# Antibody Fv variants against a bacterial MoaF-like domain-containing protein

Target sequence: MTEKDRKLILDGKTIDYTYEGGWRFKVLFYNGLAAYQFLGDDGETVSNSNEDIPYNSRIIRDDLYHVVWHEKNIGDLVSLVIDTEKNRIHSAALLDYRGSKPILHFESGDIHDFSDE

Starting Fv, with heavy (H:) and light (L:) chains each numbered sequentially: VH: EVQLQESGPSLVKPSQTLSLTCSVTGDFKFSSILSWIRKFPGNKLEYMGYIDYRDRTYYHPSLKSRISITRDTSKNQYYLQLNSVTTEDTATYYCASSNLKVWGAGTTVTVSS VL: DIVLTQSPATLSVTPGDSVSLSCRASQSVDNYLHWYQQKSHESPRLLIKYASNLNSGIPSRFSGSGSGTDFTLSINSVETEDFGMYFCQQDDDYPATFGGGTKLEIK

Computed backbone of the complex, before any changes:
């Protein structure tokens, strides 16, 4: 597996997950990019979305992925560990990092689906 | 399908305020960022600024003293206000999605006495 | 502001020719360089994102290459619908900026 192949290992996959606090996301990976829908506090209604976000990833071991994506223009950085053995995600995100009150979001959640599209 | 459409006056007098609306339909209305761009006569494009989903704004430094970008999520509309216009503000104005992927049709504004 | 310099300003070709358009940045923009087509009376159409990533729905005769400061848009076998203006755009550092454009016209 080449270094380029390692960076693109999530291309063609989707993940649907809910944080323990109730925030739900659906993410698609494609061509080294990510797109997401944020289903807000109710877990059903799309309240925000974005696309064409560069990502980088690695396999830590079988069934364990690490992905990072960077929304450079709004100052958000997301690091997500995807555990397909236990169907869990673990997130560390720095939100609004250029602002006066950046937010560290550090939360785990449950995977509902992680599949090829 | 996602669509954006600009609307507003086609003629504004110098020293007045230019006010434009971008109306959004489809899934794009939930985009993280809405940007405004203008194209001057002679094909020069200028990025004017954006508003994001947290209502944070960025403005081009040359416009910062006279530009305002706002939104009304209940109407799925975004607004551009440019104060104290001169003839040099004559341009076609566009709104565009995150990463400038989808653009509105544009609206031409002439600033003339 | 990061200045993008496009060359040539005008490129006159016959349908079927293969062409390359240049964009040079005043400082590195890594791969945050995008290409647009704009025909008369139309809004810009995104062709290539992140230097080499073909946007969905864009014909495969379009391709992009480069990184850092030097970038190229290539059109293999120009078709009649390809004539118009081409702009590069960077968003590595704000304000995002555009090149001055290359006009692709029929010879």
């Amino acid at each position: 597996m080449t270094e380029k192949d390692r960076k693109l290992i999530l291309d063609g996959k989707t993940i649907d997950y809910t944080y323990e606090g109730g925030w739900r996301f659906k993410v698609l990976f494609y061509n080294g990019l990510a797109a997401y829908q944020f289903l807000g506090d109710d877990g059903e209604t799309v309240s925000n979305s974005n696309e064409d976000i560069p990502y980088n990833s690695r396999i830590i071991r079988d069934d364990l992925y690490h992905v990072v994506w960077h929304e450079k223009n709004i100052g958000d950085l997301v690091s997500l560990v995807i555990d397909t053995e236990k169907n869990r995600i673990h997130s560390a995100a720095l939100l609004d990092y250029r602002g006066s009150k950046p937010i560290l979001h550090f939360e785990s959640g449950d995977i509902h689906d992680f599949s090829d599209e | 399908e996602v669509q954006l459409q600009e609307s507003g006056p086609s003629l504004v007098k110098p020293s007045q305020t230019l006010s434009l609306t971008c109306s959004v339909t489809g899934d794009f209305k939930f985009s993280s960022i809405l940007s405004w761009i203008r194209k001057f006569p002679g094909n020069k494009l200028e990025y004017m600024g954006y508003i994001d989903y947290r209502d944070r704004t960025y403005y081009h430094p040359s416009l910062k003293s006279r530009i305002s970008i706002t939104r009304d999520t209940s109407k799925n509309q975004y607004y551009l206000q440019l104060n104290s216009v001169t003839t040099e503000d004559t341009a076609t104005y566009y709104c565009a999605s995150s990463n400038l992927k989808v653009w509105g049709a544009g609206t031409t504004v002439t600033v003339s006495s | 502001d990061i200045v993008l310099t496009q060359s040539p300003a005008t490129l006159s070709v016959t349908p079927g020719d293969s062409v390359s358009l240049s964009c040079r940045a005043s400082q590195s923009v890594d791969n945050y360089l995008h290409w647009y087509q704009q025909k008369s009376h139309e809004s810009p159409r995104l062709l290539i994102k992140y230097a080499s990533n073909l946007n969905s729905g864009i014909p495969s005769r379009f391709s992009g290459s480069g990184s850092g400061t030097d970038f190229t848009l290539s059109i293999n076998s120009v078709e009649t619908e390809d004539f118009g203006m081409y702009f590069c755009q960077q968003d590595d550092d704000y304000p995002a900026t555009f090149g001055g454009g290359t006009k692709l016209e029929i010879k």

All structures, and all verdicts on how a change affected binding, came from computation rather than measurement.

## 1. L:D91S

L:Asp91, in CDR-L3, had no persistent contact with the target. Replacing it with serine greatly improved predicted binding, and the variant became the parent sequence. L:Ser91 only grazed target Lys72, while L:Tyr94 gained a hydrogen bond to the backbone of target Asn73. The benefit may have come mainly from removing a carboxylate, which is costly to bury without a partner.

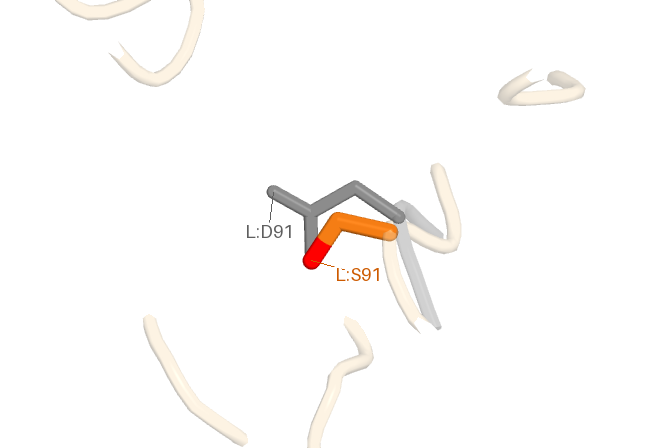
L:D91S, with the old side chain gray and the new one orange; target residues, blue in the close-ups, are too distant to appear here. In every panel, a dashed line is a polar contact in that particular model; a bond that most other predictions lack is treated as absent in the text.

## 2. H:F30R/I33L/K101R

H:Phe30 (CDR-H1) lay against target Val46 and Asn48 and shared a backbone hydrogen bond with target Ser49. H:Ile33 touched target Asn73 and Ile74, and H:Lys101 (CDR-H3) formed salt bridges with target Glu51 and Asp52. The variant was a poorer predicted binder. H:Arg30 kept only the backbone bond, H:Leu33 only Asn73, and H:Arg101 only Glu51. H:Arg54 also lost target Ile74 and Asp76, so the cost was plausibly shared.

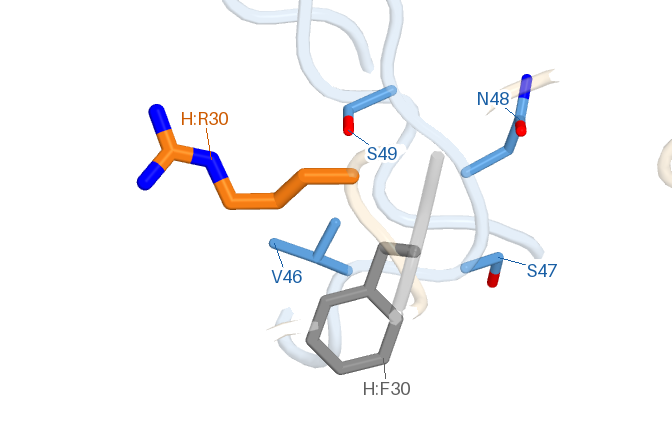
H:F30R beside target Val46, Ser47, Asn48 and Ser49.

## 3. L:Y50K/N53L/D92I

In CDR-L2, L:Tyr50 rested on target Leu33, Asp52 and Pro54 and hydrogen-bonded to the Asp52 backbone, while L:Asn53 bonded to the backbone of target Asn31. L:Asp92 held target Lys72 through a salt bridge and a backbone hydrogen bond. Predicted binding was sharply reduced. The variant could not be placed reliably on the target, perhaps because aromatic packing and polar anchors were removed together.

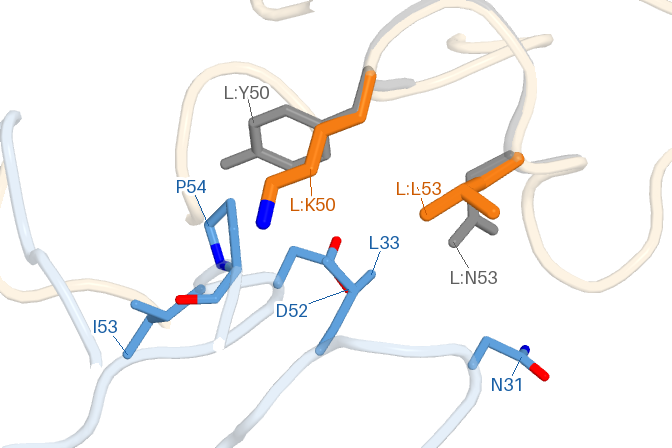
L:Y50K/N53L overlaid on the parent pose, near target Asn31, Leu33, Asp52 and Pro54.

## 4. L:Y32F/S91G

L:Tyr32 (CDR-L1) packed against target Lys72, which L:Ser91 just brushed. Predicted binding was essentially unchanged, and the parent sequence was kept. Neither new residue maintained a target contact. Glycine's acceptability at L:91 supported the inference that losing aspartate had mattered more than gaining serine.

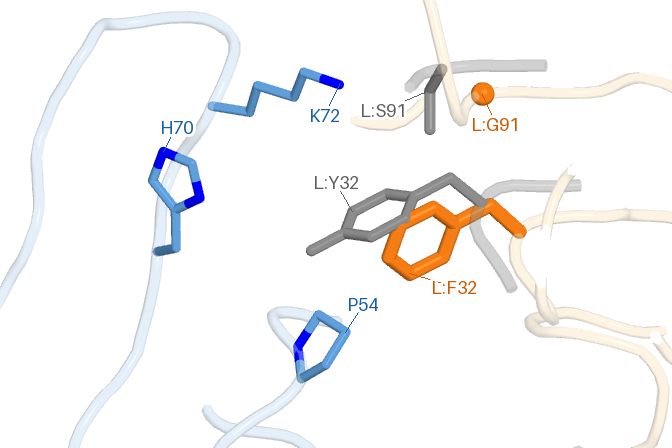
L:Y32F/S91G with target Pro54, His70 and Lys72.

## 5. H:F30L/I33T and L:D92E

These changes replaced H:Phe30 on target Val46 and Asn48, H:Ile33 on target Asn73 and Ile74, and L:Asp92 at target Lys72. The result was expected to be a weaker binder. L:Glu92 preserved the Lys72 interactions, but H:Leu30 retained only its backbone bond and H:Thr33 touched only Ile74. Diminished CDR-H1 packing was a likely cause.

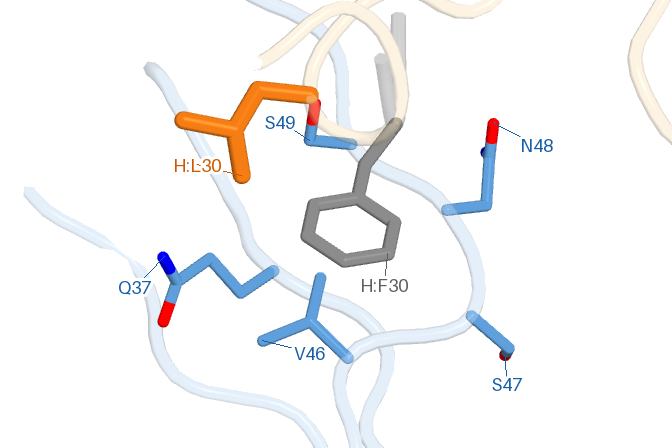
H:F30L among target Gln37, Val46, Ser47, Asn48 and Ser49.

## 6. H:F28Y/F30S

H:Phe28 made marginal contact with target Glu51, whereas H:Phe30 covered target Val46 and Asn48. Changing both reduced predicted binding. H:Tyr28 found no lasting partner, and H:Ser30 kept only the backbone bond to target Ser49. H:Ser32 and H:Arg54 also lost polar contacts, suggesting that the disturbance spread beyond the changed residues.

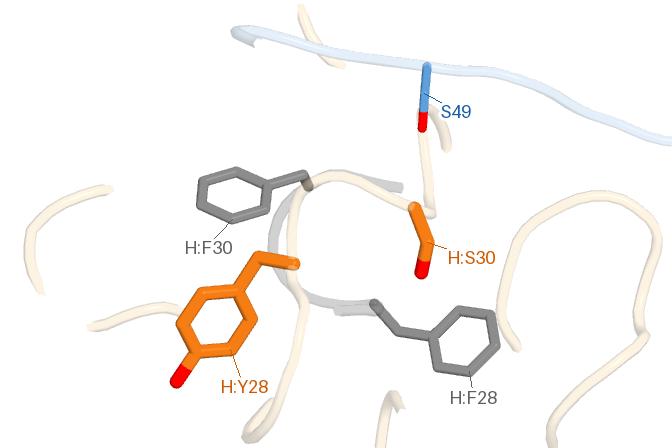
H:F28Y/F30S near target Ser49, with the parent overlaid on the new pose.

## 7. H:F30L

Here H:Phe30, lying on the target segment around Val46 and Asn48, was changed alone. The leucine variant was a poorer predicted binder. Its backbone bond to target Ser49 survived, but the packing did not. Hydrophobicity alone appeared insufficient, possibly because a branched side chain fitted this surface less well than a ring.

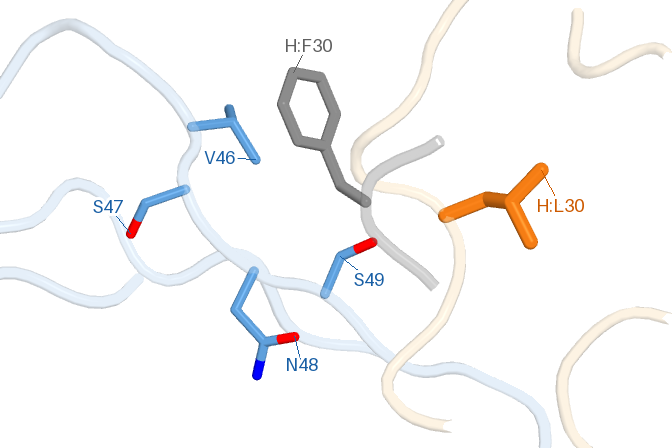
H:F30L against the target segment from Val46 to Ser49.

## 8. H:S32P and L:N31F

H:Ser32 hydrogen-bonded to target Asn48 and Ser49 and touched target Asn50; L:Asn31 had no stable partner. Predicted binding improved, and both changes entered the parent sequence. H:Pro32 gave up the hydrogen bonds but packed against Asn50 and target Ile74, while L:Phe31 reached target Pro54. Proline may have stiffened CDR-H1, and aromatic rings pack well on proline, but the two contributions were not separated.

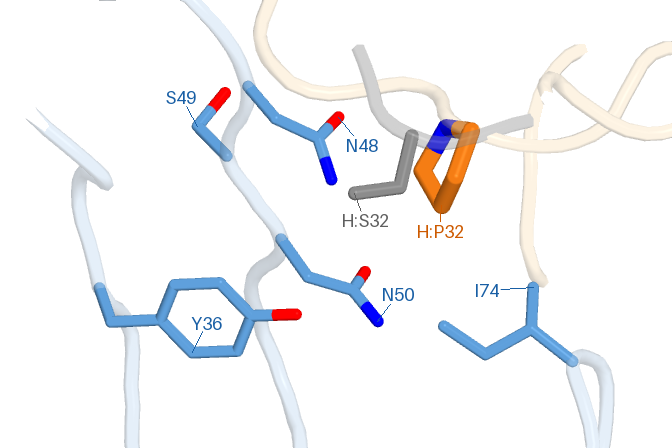
H:S32P with target Tyr36, Asn48, Ser49, Asn50 and Ile74.

## 9. H:S98K and L:D92Q

H:Ser98 (CDR-H3) skimmed target Asn73, and L:Asp92 was paired with target Lys72. This variant was expected to be a much weaker binder. H:Lys98 formed a salt bridge with target Glu51, but neutral L:Gln92 scarcely reached Lys72, and H:Arg54 and L:Asn53 lost hydrogen bonds to the target backbone. The lost charge pair or crowding by the longer lysine could have been responsible.

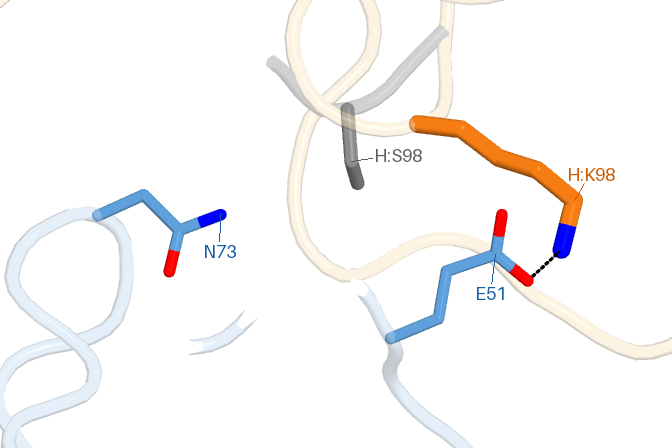
H:S98K near target Glu51 and Asn73.

## 10. H:S31V/I33L/D52T

H:Ser31 had no regular target contact, H:Ile33 lay against target Asn73 and Ile74, and H:Asp52 (CDR-H2) only just reached Ile74. The variant was a better predicted binder and became the parent sequence. H:Val31 remained free, H:Leu33 kept both partners, and H:Thr52 packed on Ile74. H:Tyr50 and L:Tyr94 gained contacts with Asn73, although L:Asp92 lost its salt bridge. Threonine plausibly suited the nonpolar Ile74 better than a carboxylate did, but no change was tested alone.

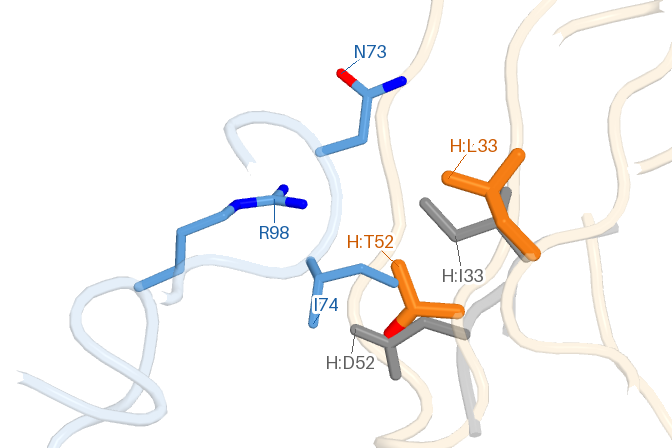
H:I33L/D52T with target Asn73, Ile74 and Arg98.

## 11. H:P32S and L:F31N

H:Pro32, on target Asn50, and L:Phe31, on target Pro54, were returned to their starting identities. Predicted binding was reduced. H:Ser32 hydrogen-bonded to Asn50, but L:Asn31 left Pro54 untouched. The proline and phenylalanine therefore still seemed useful as a pair in this background.

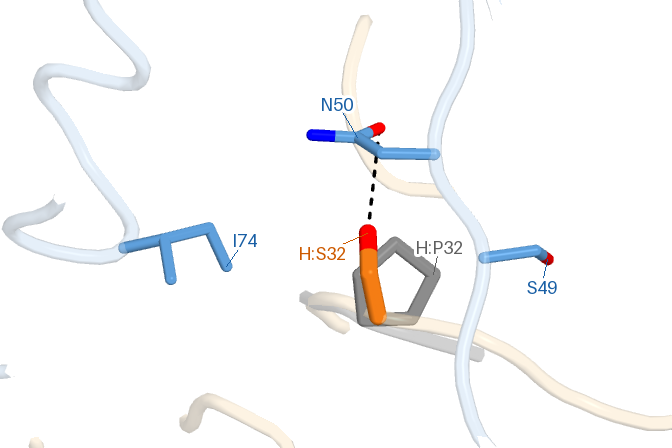
H:P32S beside target Ser49, Asn50 and Ile74.

## 12. L:Y50R

L:Tyr50 spanned target Leu33, Asp52 and Pro54 and bonded to the Asp52 backbone. Arginine made the Fv a far poorer predicted binder. As in the variant carrying lysine here, no dependable binding mode emerged. Despite the nearby acid, this site apparently needed tyrosine's ring and hydroxyl more than a flexible cation.

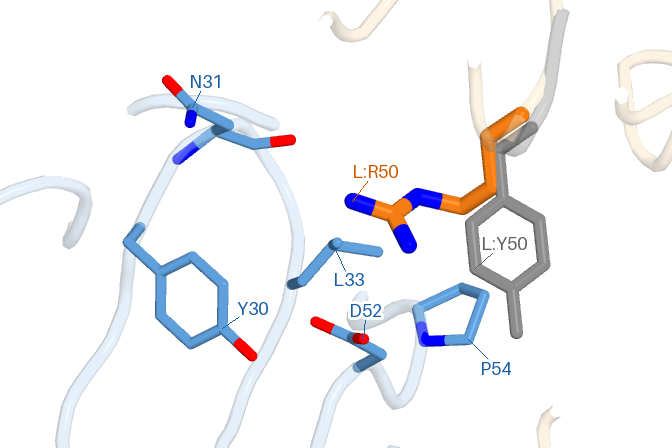
L:Y50R overlaid on the parent pose, near target Tyr30, Asn31, Leu33, Asp52 and Pro54.

## 13. H:F30N/K101L

H:Phe30 now lay along target Ser47, Asn48 and Ser49, and H:Lys101 bridged target Glu51 and Asp52. The double change reduced predicted binding. H:Asn30 only brushed Ser47, and H:Leu101 hardly met Glu51. Lost packing, lost charge complementarity or both probably outweighed a restored salt bridge between L:Asp92 and target Lys72.

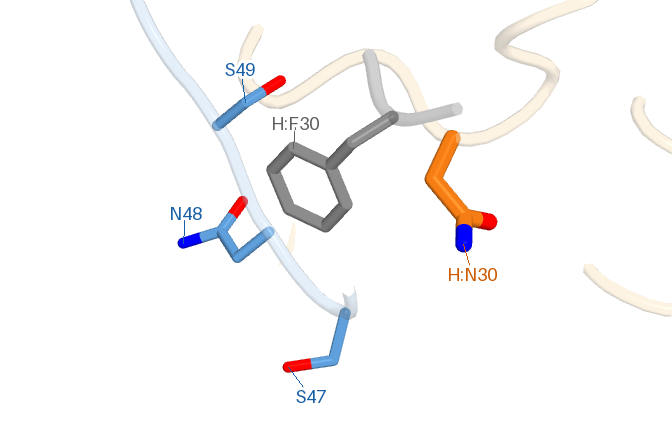
H:F30N beside target Ser47, Asn48 and Ser49.

## 14. L:Y32H

L:Tyr32 by now had only a glancing contact with target Pro54. Histidine left predicted binding about the same and was not adopted. It touched Pro54 just as lightly, suggesting, like the earlier phenylalanine, that this position was peripheral.

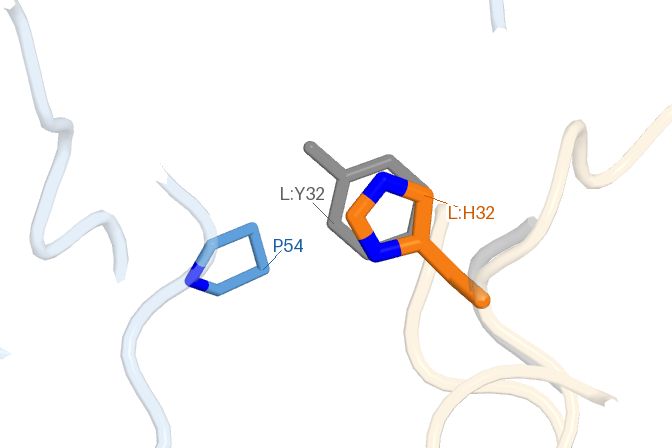
L:Y32H near target Pro54.

## 15. H:F30P/K101R

The changes again concerned H:Phe30, along target Ser47 to Ser49, and H:Lys101, paired with target Glu51 and Asp52. Predicted binding was effectively unchanged, so the parent sequence stood. H:Pro30 packed against target Val46, Ser47 and Asn48, and H:Arg101 kept the Glu51 salt bridge. Retaining both packing and positive charge may explain the tolerance.

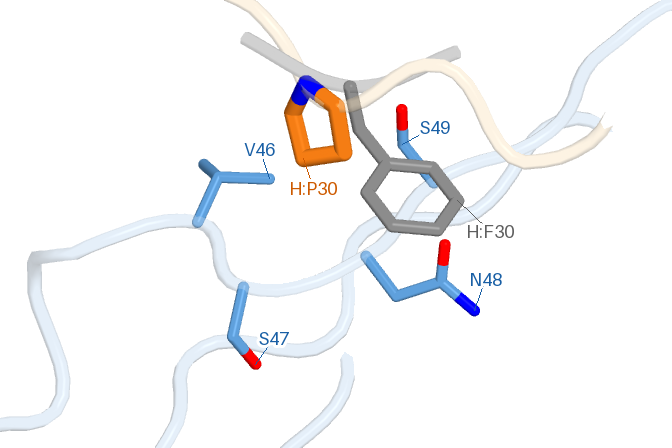
H:F30P along target Val46, Ser47, Asn48 and Ser49.

## 16. H:Y50K/R56G and L:Y32W

In CDR-H2, H:Tyr50 hydrogen-bonded to target Asn73 and Arg98, while H:Arg56 paired with target Asp96 and leaned on Arg98. L:Tyr32 grazed target Pro54. The variant was expected to be a weaker binder. H:Lys50 bonded only to the Asn73 backbone, and H:Gly56 lost both partners. L:Trp32 packed against Pro54 and target Lys72, but apparently could not offset the CDR-H2 losses.

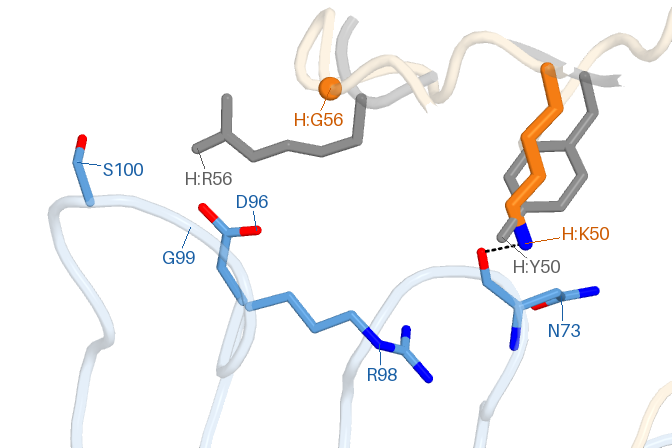
H:Y50K/R56G with target Asn73, Asp96, Arg98, Gly99 and Ser100.

## 17. H:F30S and L:Y94D

H:Phe30 covered target Ser47 to Ser49, while L:Tyr94 touched target Lys72 and hydrogen-bonded to target Asn73. Predicted binding was roughly unchanged, and neither change was kept. H:Ser30 made little contact, but H:Lys29 engaged Ser47 and the backbone of target Val46 and Ser49, and L:Asp94 formed a salt bridge with target Arg98. These gains may have compensated for the missing rings.

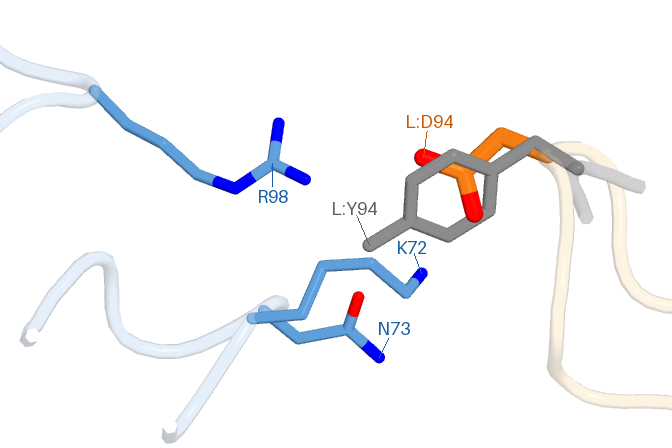
L:Y94D with target Lys72, Asn73 and Arg98.

## The resulting design and the target's preferences

The best design came from trial 10 and carried H:S31V/S32P/I33L/D52T and L:N31F/D91S. It had a confidently modelled interface and was a far better predicted binder than the starting Fv.

Final sequence: VH: EVQLQESGPSLVKPSQTLSLTCSVTGDFKFVPLLSWIRKFPGNKLEYMGYITYRDRTYYHPSLKSRISITRDTSKNQYYLQLNSVTTEDTATYYCASSNLKVWGAGTTVTVSS VL: DIVLTQSPATLSVTPGDSVSLSCRASQSVDFYLHWYQQKSHESPRLLIKYASNLNSGIPSRFSGSGSGTDFTLSINSVETEDFGMYFCQQSDDYPATFGGGTKLEIK

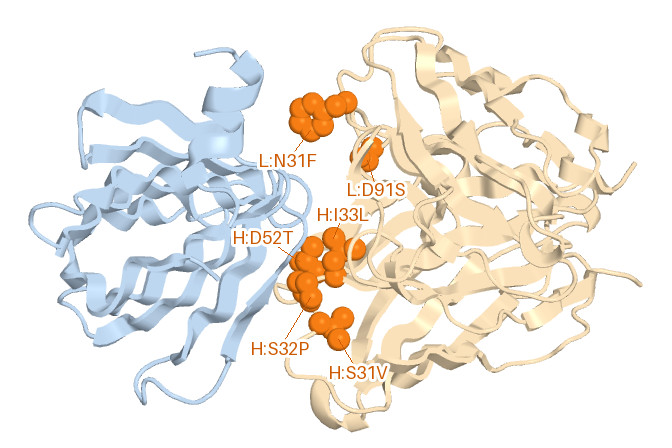
The final complex, with the target pale blue, the binder pale orange and side chains differing from the start as orange spheres.

The predictions most clearly favored tyrosine at L:50, over target Leu33, Asp52 and Pro54, and a small, uncharged residue at L:91. At H:30 they favored a ring against the target segment from Val46 to Ser49: phenylalanine served, proline was tolerated, and serine sufficed only alongside L:Y94D. Evidence from combined changes supported H:Pro32 on target Asn50, L:Phe31 on target Pro54, and uncharged packing by H:Leu33 and H:Thr52 around target Ile74.

The favored models also matched the target's charges, with a basic residue at H:101 facing Glu51, L:Lys49 facing Asp52, and H:Arg54 and H:Arg56 facing Asp96. H:Tyr50, L:Asn53 and L:Asp92 supplied hydrogen bonds to target Asn73, Asn31 and Lys72, respectively, although their individual contributions were not isolated. L:32 tolerated other aromatic side chains.

The predictions argued against a cation at L:50, aspartate at L:91 and leucine at H:30, and more tentatively against lysine at H:98 or stripping the charge from H:56, H:101 or L:92.